Interviewer: The target is a bacterial methionyl-tRNA formyltransferase-like protein: MQEDLDSVTEWLLRASSEIPREYFQLPVADAEEPEYRERVYCYELYHRWRCHWPGDFPFSLGGEVDKTGHPIIRGNPKPDFLVHVPGKMTNLLVVEVKPRNRDIGRMAEDLKKLVAFRRQPVNYFAAYFLVYGLTLSEWPTLRERLLLAARGDVEFDRMLISCFVHEAPGERAKAVAWQ

The starting minibinder is: MKPEFERYIIYAIWMAESDEMEEAAEQLLEDAEEADENGASDEDIIAMIEEFAERFGIENPFS

Predicted complex (target, then binder):
Amino acid sequence: MQEDLDSVTEWLLRASSEIPREYFQLPVADAEEPEYRERVYCYELYHRWRCHWPGDFPFSLGGEVDKTGHPIIRGNPKPDFLVHVPGKMTNLLVVEVKPRNRDIGRMAEDLKKLVAFRRQPVNYFAAYFLVYGLTLSEWPTLRERLLLAARGDVEFDRMLISCFVHEAPGERAKAVAWQ
Amino acid sequence: MKPEFERYIIYAIWMAESDEMEEAAEQLLEDAEEADENGASDEDIIAMIEEFAERFGIENPFS
Repeated sequence: MQEDLDSVTEWLLRASSEIPREYFQLPVADAEEPEYRERVYCYELYHRWRCHWPGDFPFSLGGEVDKTGHPIIRGNPKPDFLVHVPGKMTNLLVVEVKPRNRDIGRMAEDLKKLVAFRRQPVNYFAAYFLVYGLTLSEWPTLRERLLLAARGDVEFDRMLISCFVHEAPGERAKAVAWQ
Repeated sequence: MKPEFERYIIYAIWMAESDEMEEAAEQLLEDAEEADENGASDEDIIAMIEEFAERFGIENPFS
């Protein structure tokens, strides 16, 4: 599990550095466009990530990007990316992606979803929250707002989630701390 | 019903490989909630999950 996670994570970070500028949303983008741009970012990330994926790797990459029209359950869509063995409870990594300008409540719902995926019986080995278009210096402010938004949820556990920031096109996404 | 049963069924809906499986998983959620409201035991709900899992050839984490 850990060795496979390390491999998949390295491929993800390489893929993030390969996303062209036209697929990357700027922080000042029109609010009506953020969800449209997010899907385009995720499709390009999926493509670049899959390109690093060996044909004999034991896990499959899926998620919201693998088809249109996944059911929305209790206001929550399917996670953006899932790394798992189809038909089995062998679950490696779940990833949620958001642009920097997304509503805090929506981001907090994603964090809660990631926690749920880490719990029995689903038991994903790792959960990543990736924010693109955010600078590293902006992360502490966003982190504080997210923790406040999730504060009332007794099931929320930030230690179950690893966070990444993708600052700009051509740059590699970087791990950031909850502190 | 126990949160872990609900988490499994919701996960099965999202991961369904066919419209038939997705529809069956959605029905399982409704049926399990109704059974729980009518006093079904944990074993009763696990049996419902086992029948679904066997039908579609997927793992049942509760067995």

Designer: Every structure and outcome here is inferred from computational predictions, not measured.

Interviewer: The first candidate changes the binder's F62→Y. What happens?

Designer: F62, in a loop, rests against target P121. The change is predicted to destabilize the complex. Tyrosine only grazes P121, perhaps because its hydroxyl suits that nonpolar contact poorly.

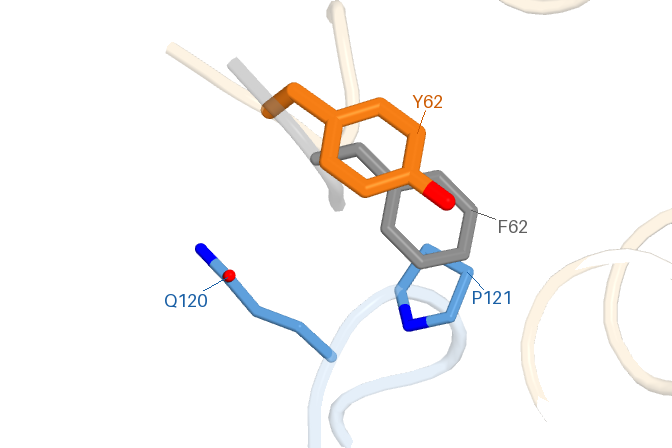
F62→Y near target Q120 and P121, with the old side chain gray, the new one orange and target residues blue. Here and below, any dashes link polar atoms that lie close in one sampled model; the text counts only contacts that most of the models share.

Interviewer: What about E33→Q, in helix 2?

Designer: E33 forms a salt bridge with target R74. Predicted stability falls. Glutamine, similar in size but uncharged, holds no steady contact, suggesting that the charge matters.

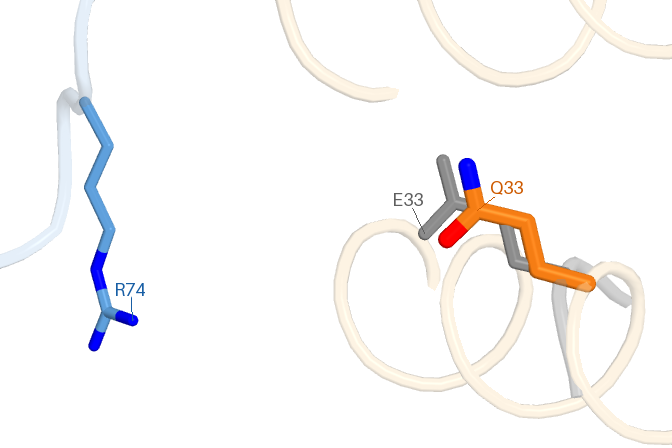
E33→Q beside target R74.

Interviewer: I10, in helix 1, touches target I73. What does I10→A do?

Designer: The modelled complex is about as stable as before. Alanine loses that contact, though new ones elsewhere, including binder E4 with target Q120, may compensate.

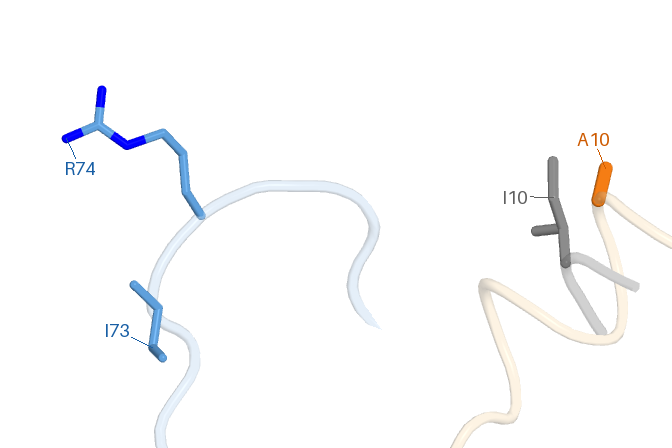
I10→A near target I73 and R74.

Interviewer: And I10→L, beside that same target isoleucine?

Designer: The prediction is essentially unchanged. Leucine keeps the I73 contact, and the position seems tolerant of different nonpolar sizes. The starting design remains the reference, the best so far.

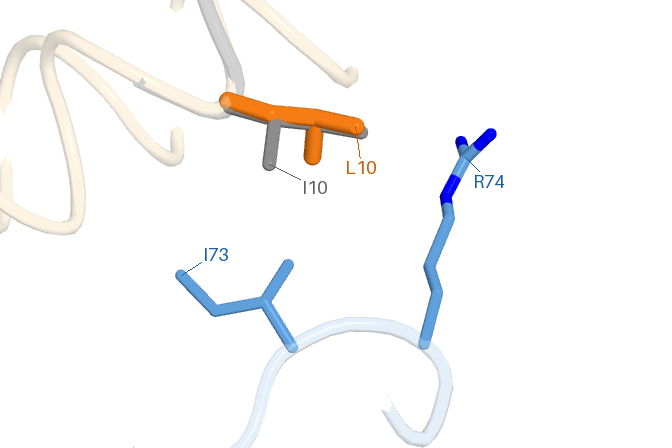
I10→L near target I73 and R74.

Interviewer: Suppose E33→V replaces the salt-bridge partner of target R74?

Designer: That is predicted to destabilize the complex. Valine still touches R74, but nonpolar contact apparently cannot replace charge pairing.

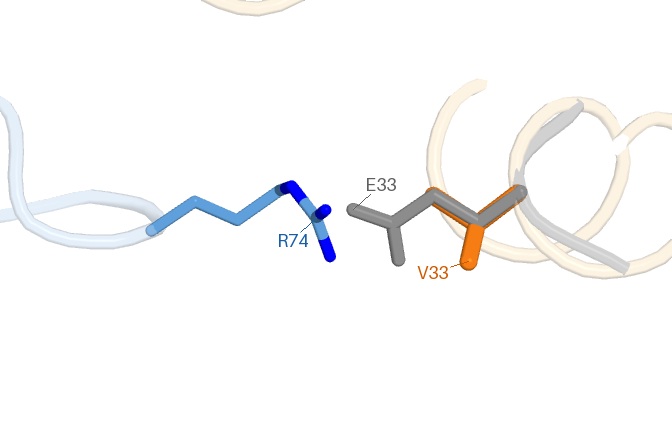
E33→V beside target R74.

Interviewer: How does M15→N fare?

Designer: M15, in helix 1, lies against target L82 and H84. The change is predicted to stabilize the complex and joins the reference. Asparagine keeps only H84, while binder Y8 gains target M89 and binder E26 gains target P71. A shorter, polar side chain may let its neighbours settle differently.

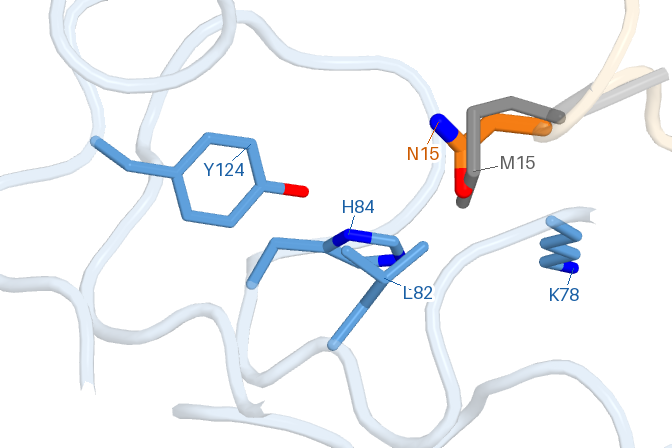
M15→N among target K78, L82, H84 and Y124.

Interviewer: E6, in helix 1, also forms a salt bridge with target R74. What about E6→W?

Designer: A large destabilization is predicted. Tryptophan touches R74 without pairing charges, and binder E22 loses its bridge to target K67. The bulky ring may disturb the wider interface.

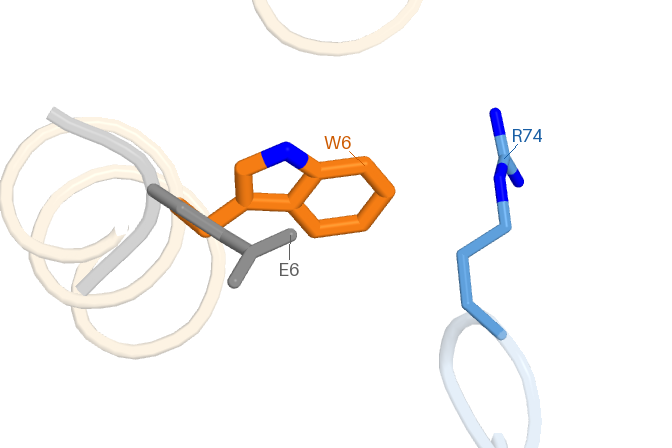
E6→W beside target R74.

Interviewer: What if R7→F, E33→K and I58→L come together?

Designer: R7 touches target A116 and R119 and hydrogen-bonds to the Q120 backbone. E33 pairs with target R74, and loop residue I58 grazes target G87. The complex is predicted to be far less stable, and the binder shifts. F7 meets target A116, F117, P121 and V122, L58 skims target G87 and K88, and K33 has no steady partner. Repulsion between lysine and R74 is plausible, but no change is isolated.

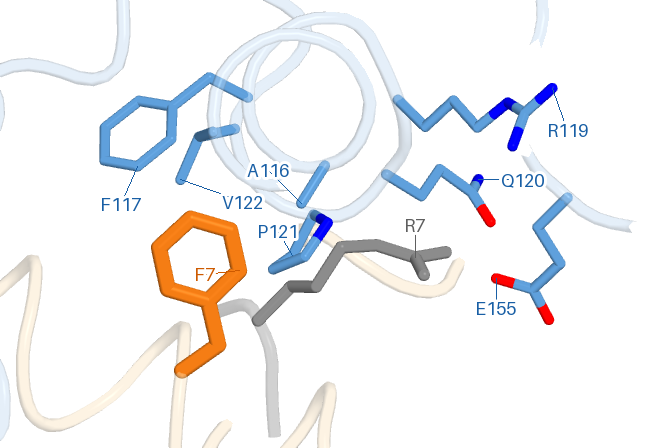
R7→F near target A116, F117, R119, Q120, P121 and V122.

Interviewer: And R7→M, Y11→V and E17→D together?

Designer: R7 starts with those same contacts. Y11, in helix 1, touches target M89, V122 and Y124 and hydrogen-bonds to N91 and the K88 backbone. Loop residue E17 hydrogen-bonds to the target's G87 backbone. This candidate is predicted to stabilize the complex and becomes the reference. M7 nestles against target A116, F117 and V122, V11 against M89, F117 and V122, and D17 against P86 and G87. Methionine and valine plausibly suit the hydrophobic patch, though the credit cannot be divided. Binder E6 loses its salt bridge, so that pairing seems dispensable here.

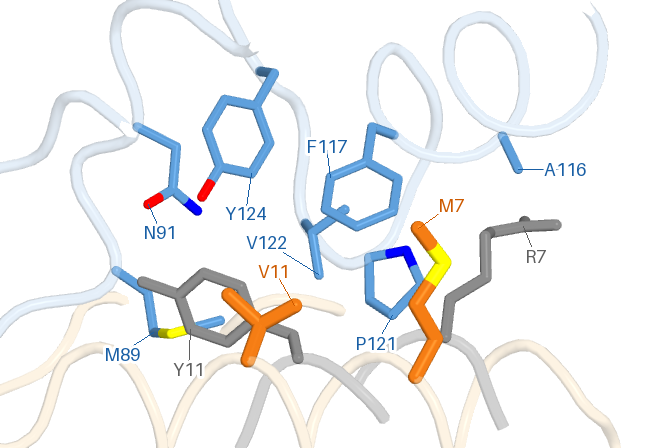
Y11→V and R7→M near target M89, N91, A116, F117, P121, V122 and Y124.

Interviewer: E4, in helix 1, now touches target P121. Does E4→T matter?

Designer: Predicted stability holds level, so E4 stays. Threonine also touches P121, a contact that apparently needs no charge.

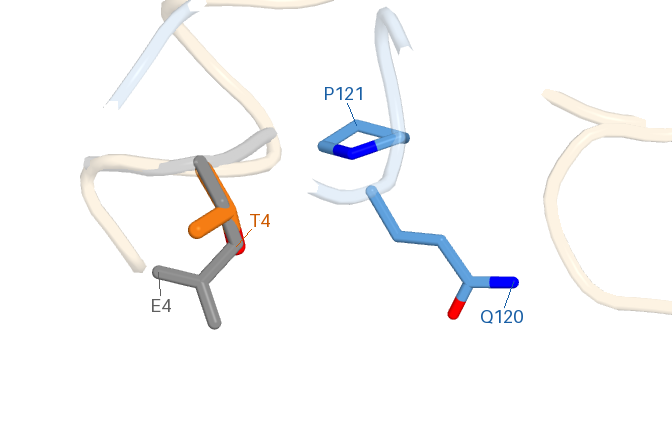
E4→T near target Q120 and P121.

Interviewer: What about Y8→F, further along that helix?

Designer: Y8 leans on target M89 and P121. The change is predicted to be neutral and is not kept. Phenylalanine retains both contacts, suggesting that the hydroxyl adds little.

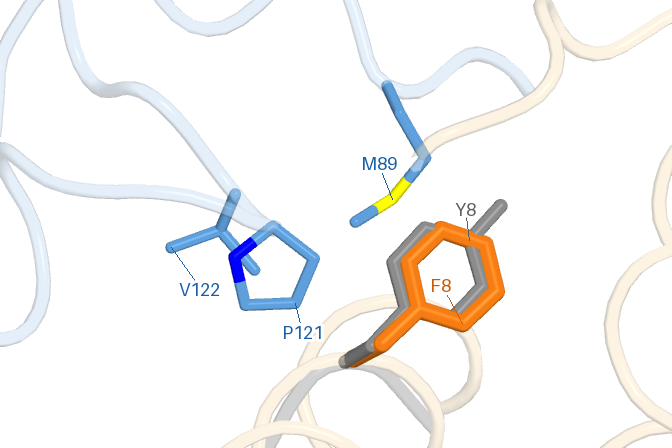
Y8→F near target M89, P121 and V122.

Interviewer: And M21→L, where helix 2 meets target G87?

Designer: The complex is predicted to be neither stabilized nor destabilized, so the reference stands. Leucine also meets G87 and seems an equivalent nonpolar partner.

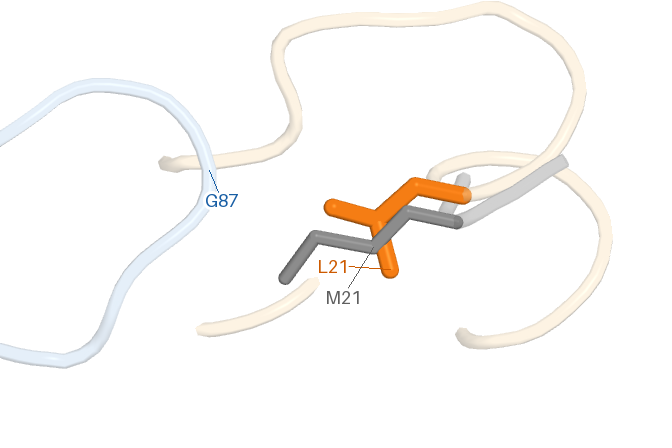
M21→L beside target G87.

Interviewer: What does I58→M do?

Designer: I58 now lies against target K88 and M89. Stabilization is predicted, and M58 enters the reference. Methionine touches the same residues, so the contacts do not explain the gain.

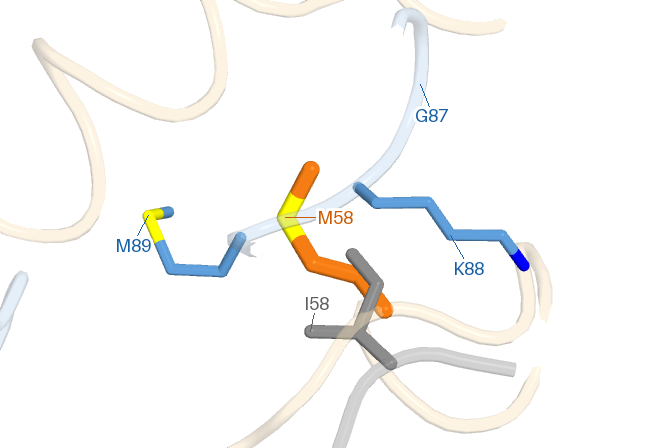
I58→M near target G87, K88 and M89.

Interviewer: And next door, E59→L?

Designer: E59 touches target M89 and hydrogen-bonds to its backbone and to T90. Leucine is predicted to destabilize the complex. It makes no lasting contact, probably because its side chain cannot form hydrogen bonds to hold the two loops together.

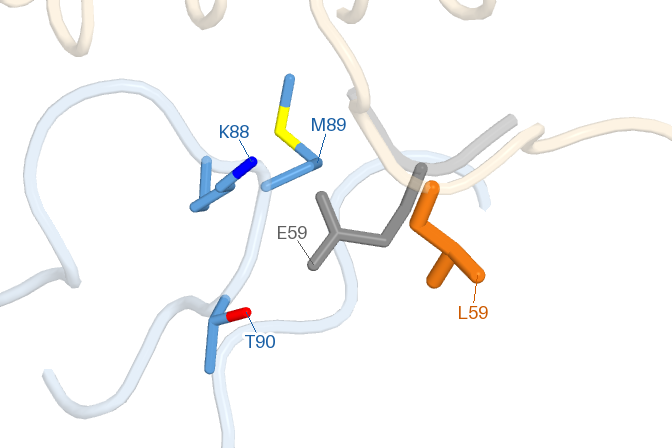
E59→L near target K88, M89 and T90.

Interviewer: How about combining M7→D, W14→F and N15→A?

Designer: M7 covers target A116, F117, P121 and V122. W14 sits among target I73, P77, K78, P79, L82 and F117 and hydrogen-bonds to the H70 backbone. N15 now hydrogen-bonds to target H84, N91 and the G87 and K88 backbones. Together the changes are predicted to destabilize the complex greatly. D7 keeps only F117. F14 retains I73, K78 and L82, reaching target G63, K67 and H84 but losing the H70 bond. A15 still touches H84, but keeps only the backbone hydrogen bond to G87. Charge in a hydrophobic patch, a smaller ring and missing hydrogen bonds could each contribute.

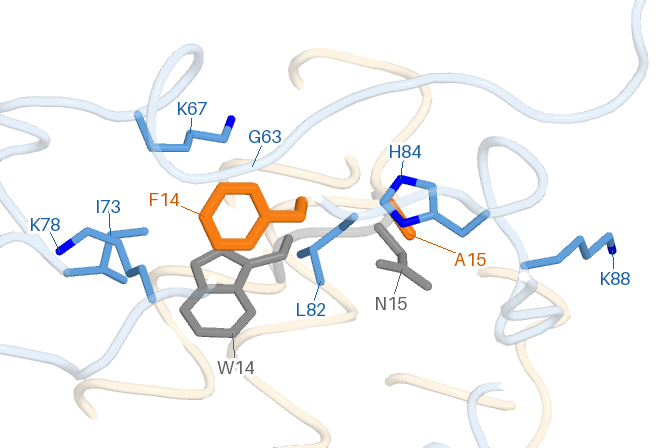
W14→F and N15→A among target G63, K67, I73, K78, L82, H84 and K88.

Interviewer: Back at the contact with target P121, what about E4→S?

Designer: No real difference in stability is predicted, and E4 stays. Serine maintains the contact, as threonine does, so length seems unimportant.

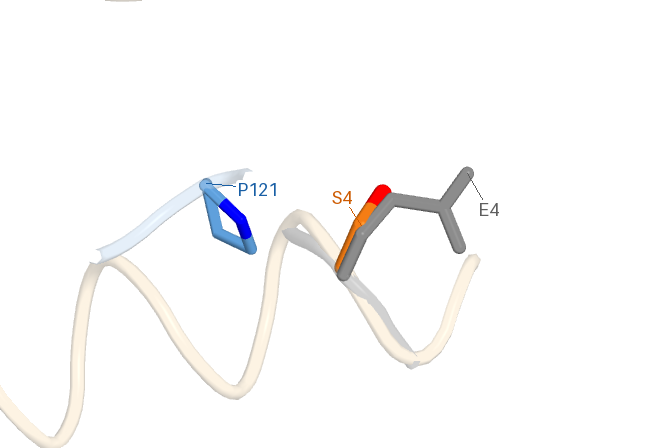
E4→S beside target P121.

Interviewer: What happens with E6→W, E33→Q and M58→F?

Designer: E6 now only brushes target R74 and N76, E33 pairs with R74, and M58 touches target K88 and M89. The predicted complex is less stable. W6 meets target I73 and R74, F58 adds target G87, and Q33 loses steady contact. Binder W14 also loses I73. Both E6→W and E33→Q are unfavorable alone in earlier references, making them likely contributors, while the effect of F58 is unresolved.

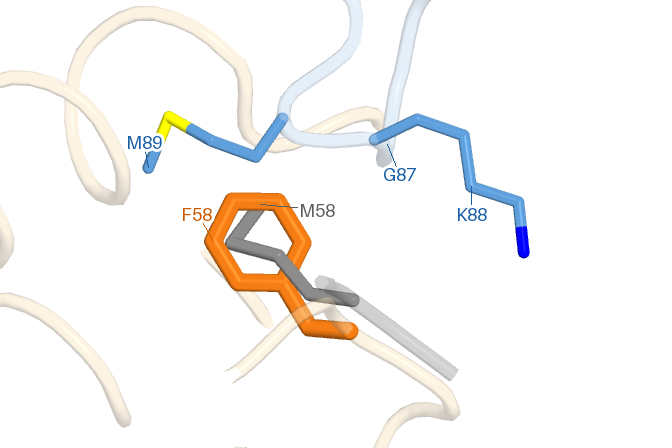
M58→F near target G87, K88 and M89.

Interviewer: And P61→A, where the binder's loop touches target P121?

Designer: Computed stability stays about the same, and the reference is unchanged. Alanine preserves the contact, so proline's rigid ring seems unnecessary.

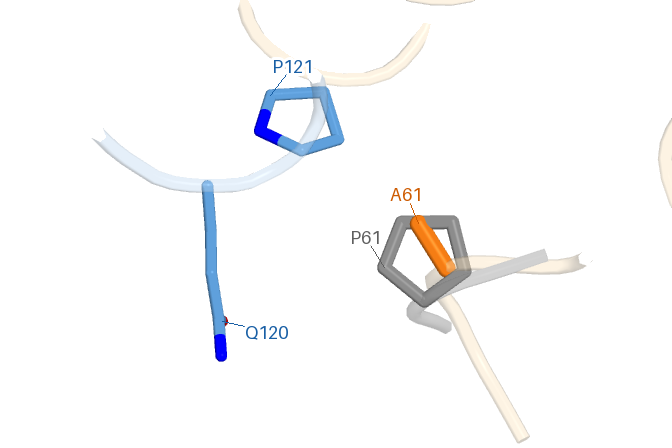
P61→A near target Q120 and P121.

Interviewer: Which design is best overall?

Designer: The one carrying R7→M, Y11→V, M15→N, E17→D and I58→M. Its interface is confidently modelled, and its complex is predicted to be far more stable than the starting one: MKPEFEMYIIVAIWNADSDEMEEAAEQLLEDAEEADENGASDEDIIAMIEEFAERFGMENPFS

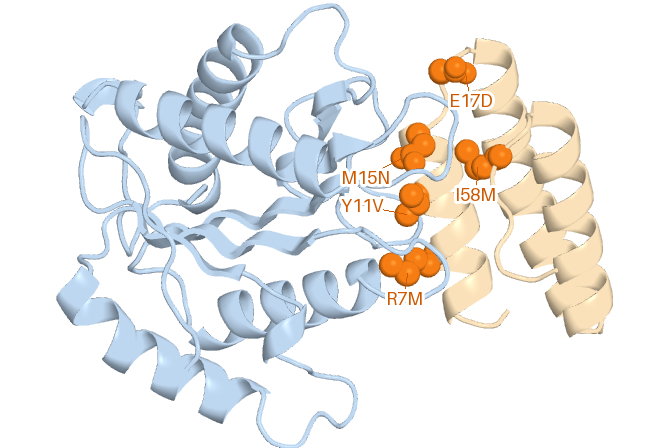
The final complex, with the target pale blue, the binder pale orange and side chains that differ from the start as orange spheres.

Interviewer: So what does this target want from a binder?

Designer: The predictions favor a helix 1 with nonpolar M7 and V11 against the target patch around M89, F117 and V122, a large aromatic W14 between target I73 and L82, and a small hydrogen-bonding N15 at target H84 and N91. The evidence for positions 7, 11 and 14 comes only from combined changes. On the flanks, they favor acidic E33 opposite target R74, flexible M58 against target K88 and M89, and polar E59 bonding to target M89 and T90. Binder positions 4, 8, 10, 21 and 61 tolerate the substitutions tried. The predictions argue against removing the charge at 33, or placing tryptophan at 6, leucine at 59 or tyrosine at 62.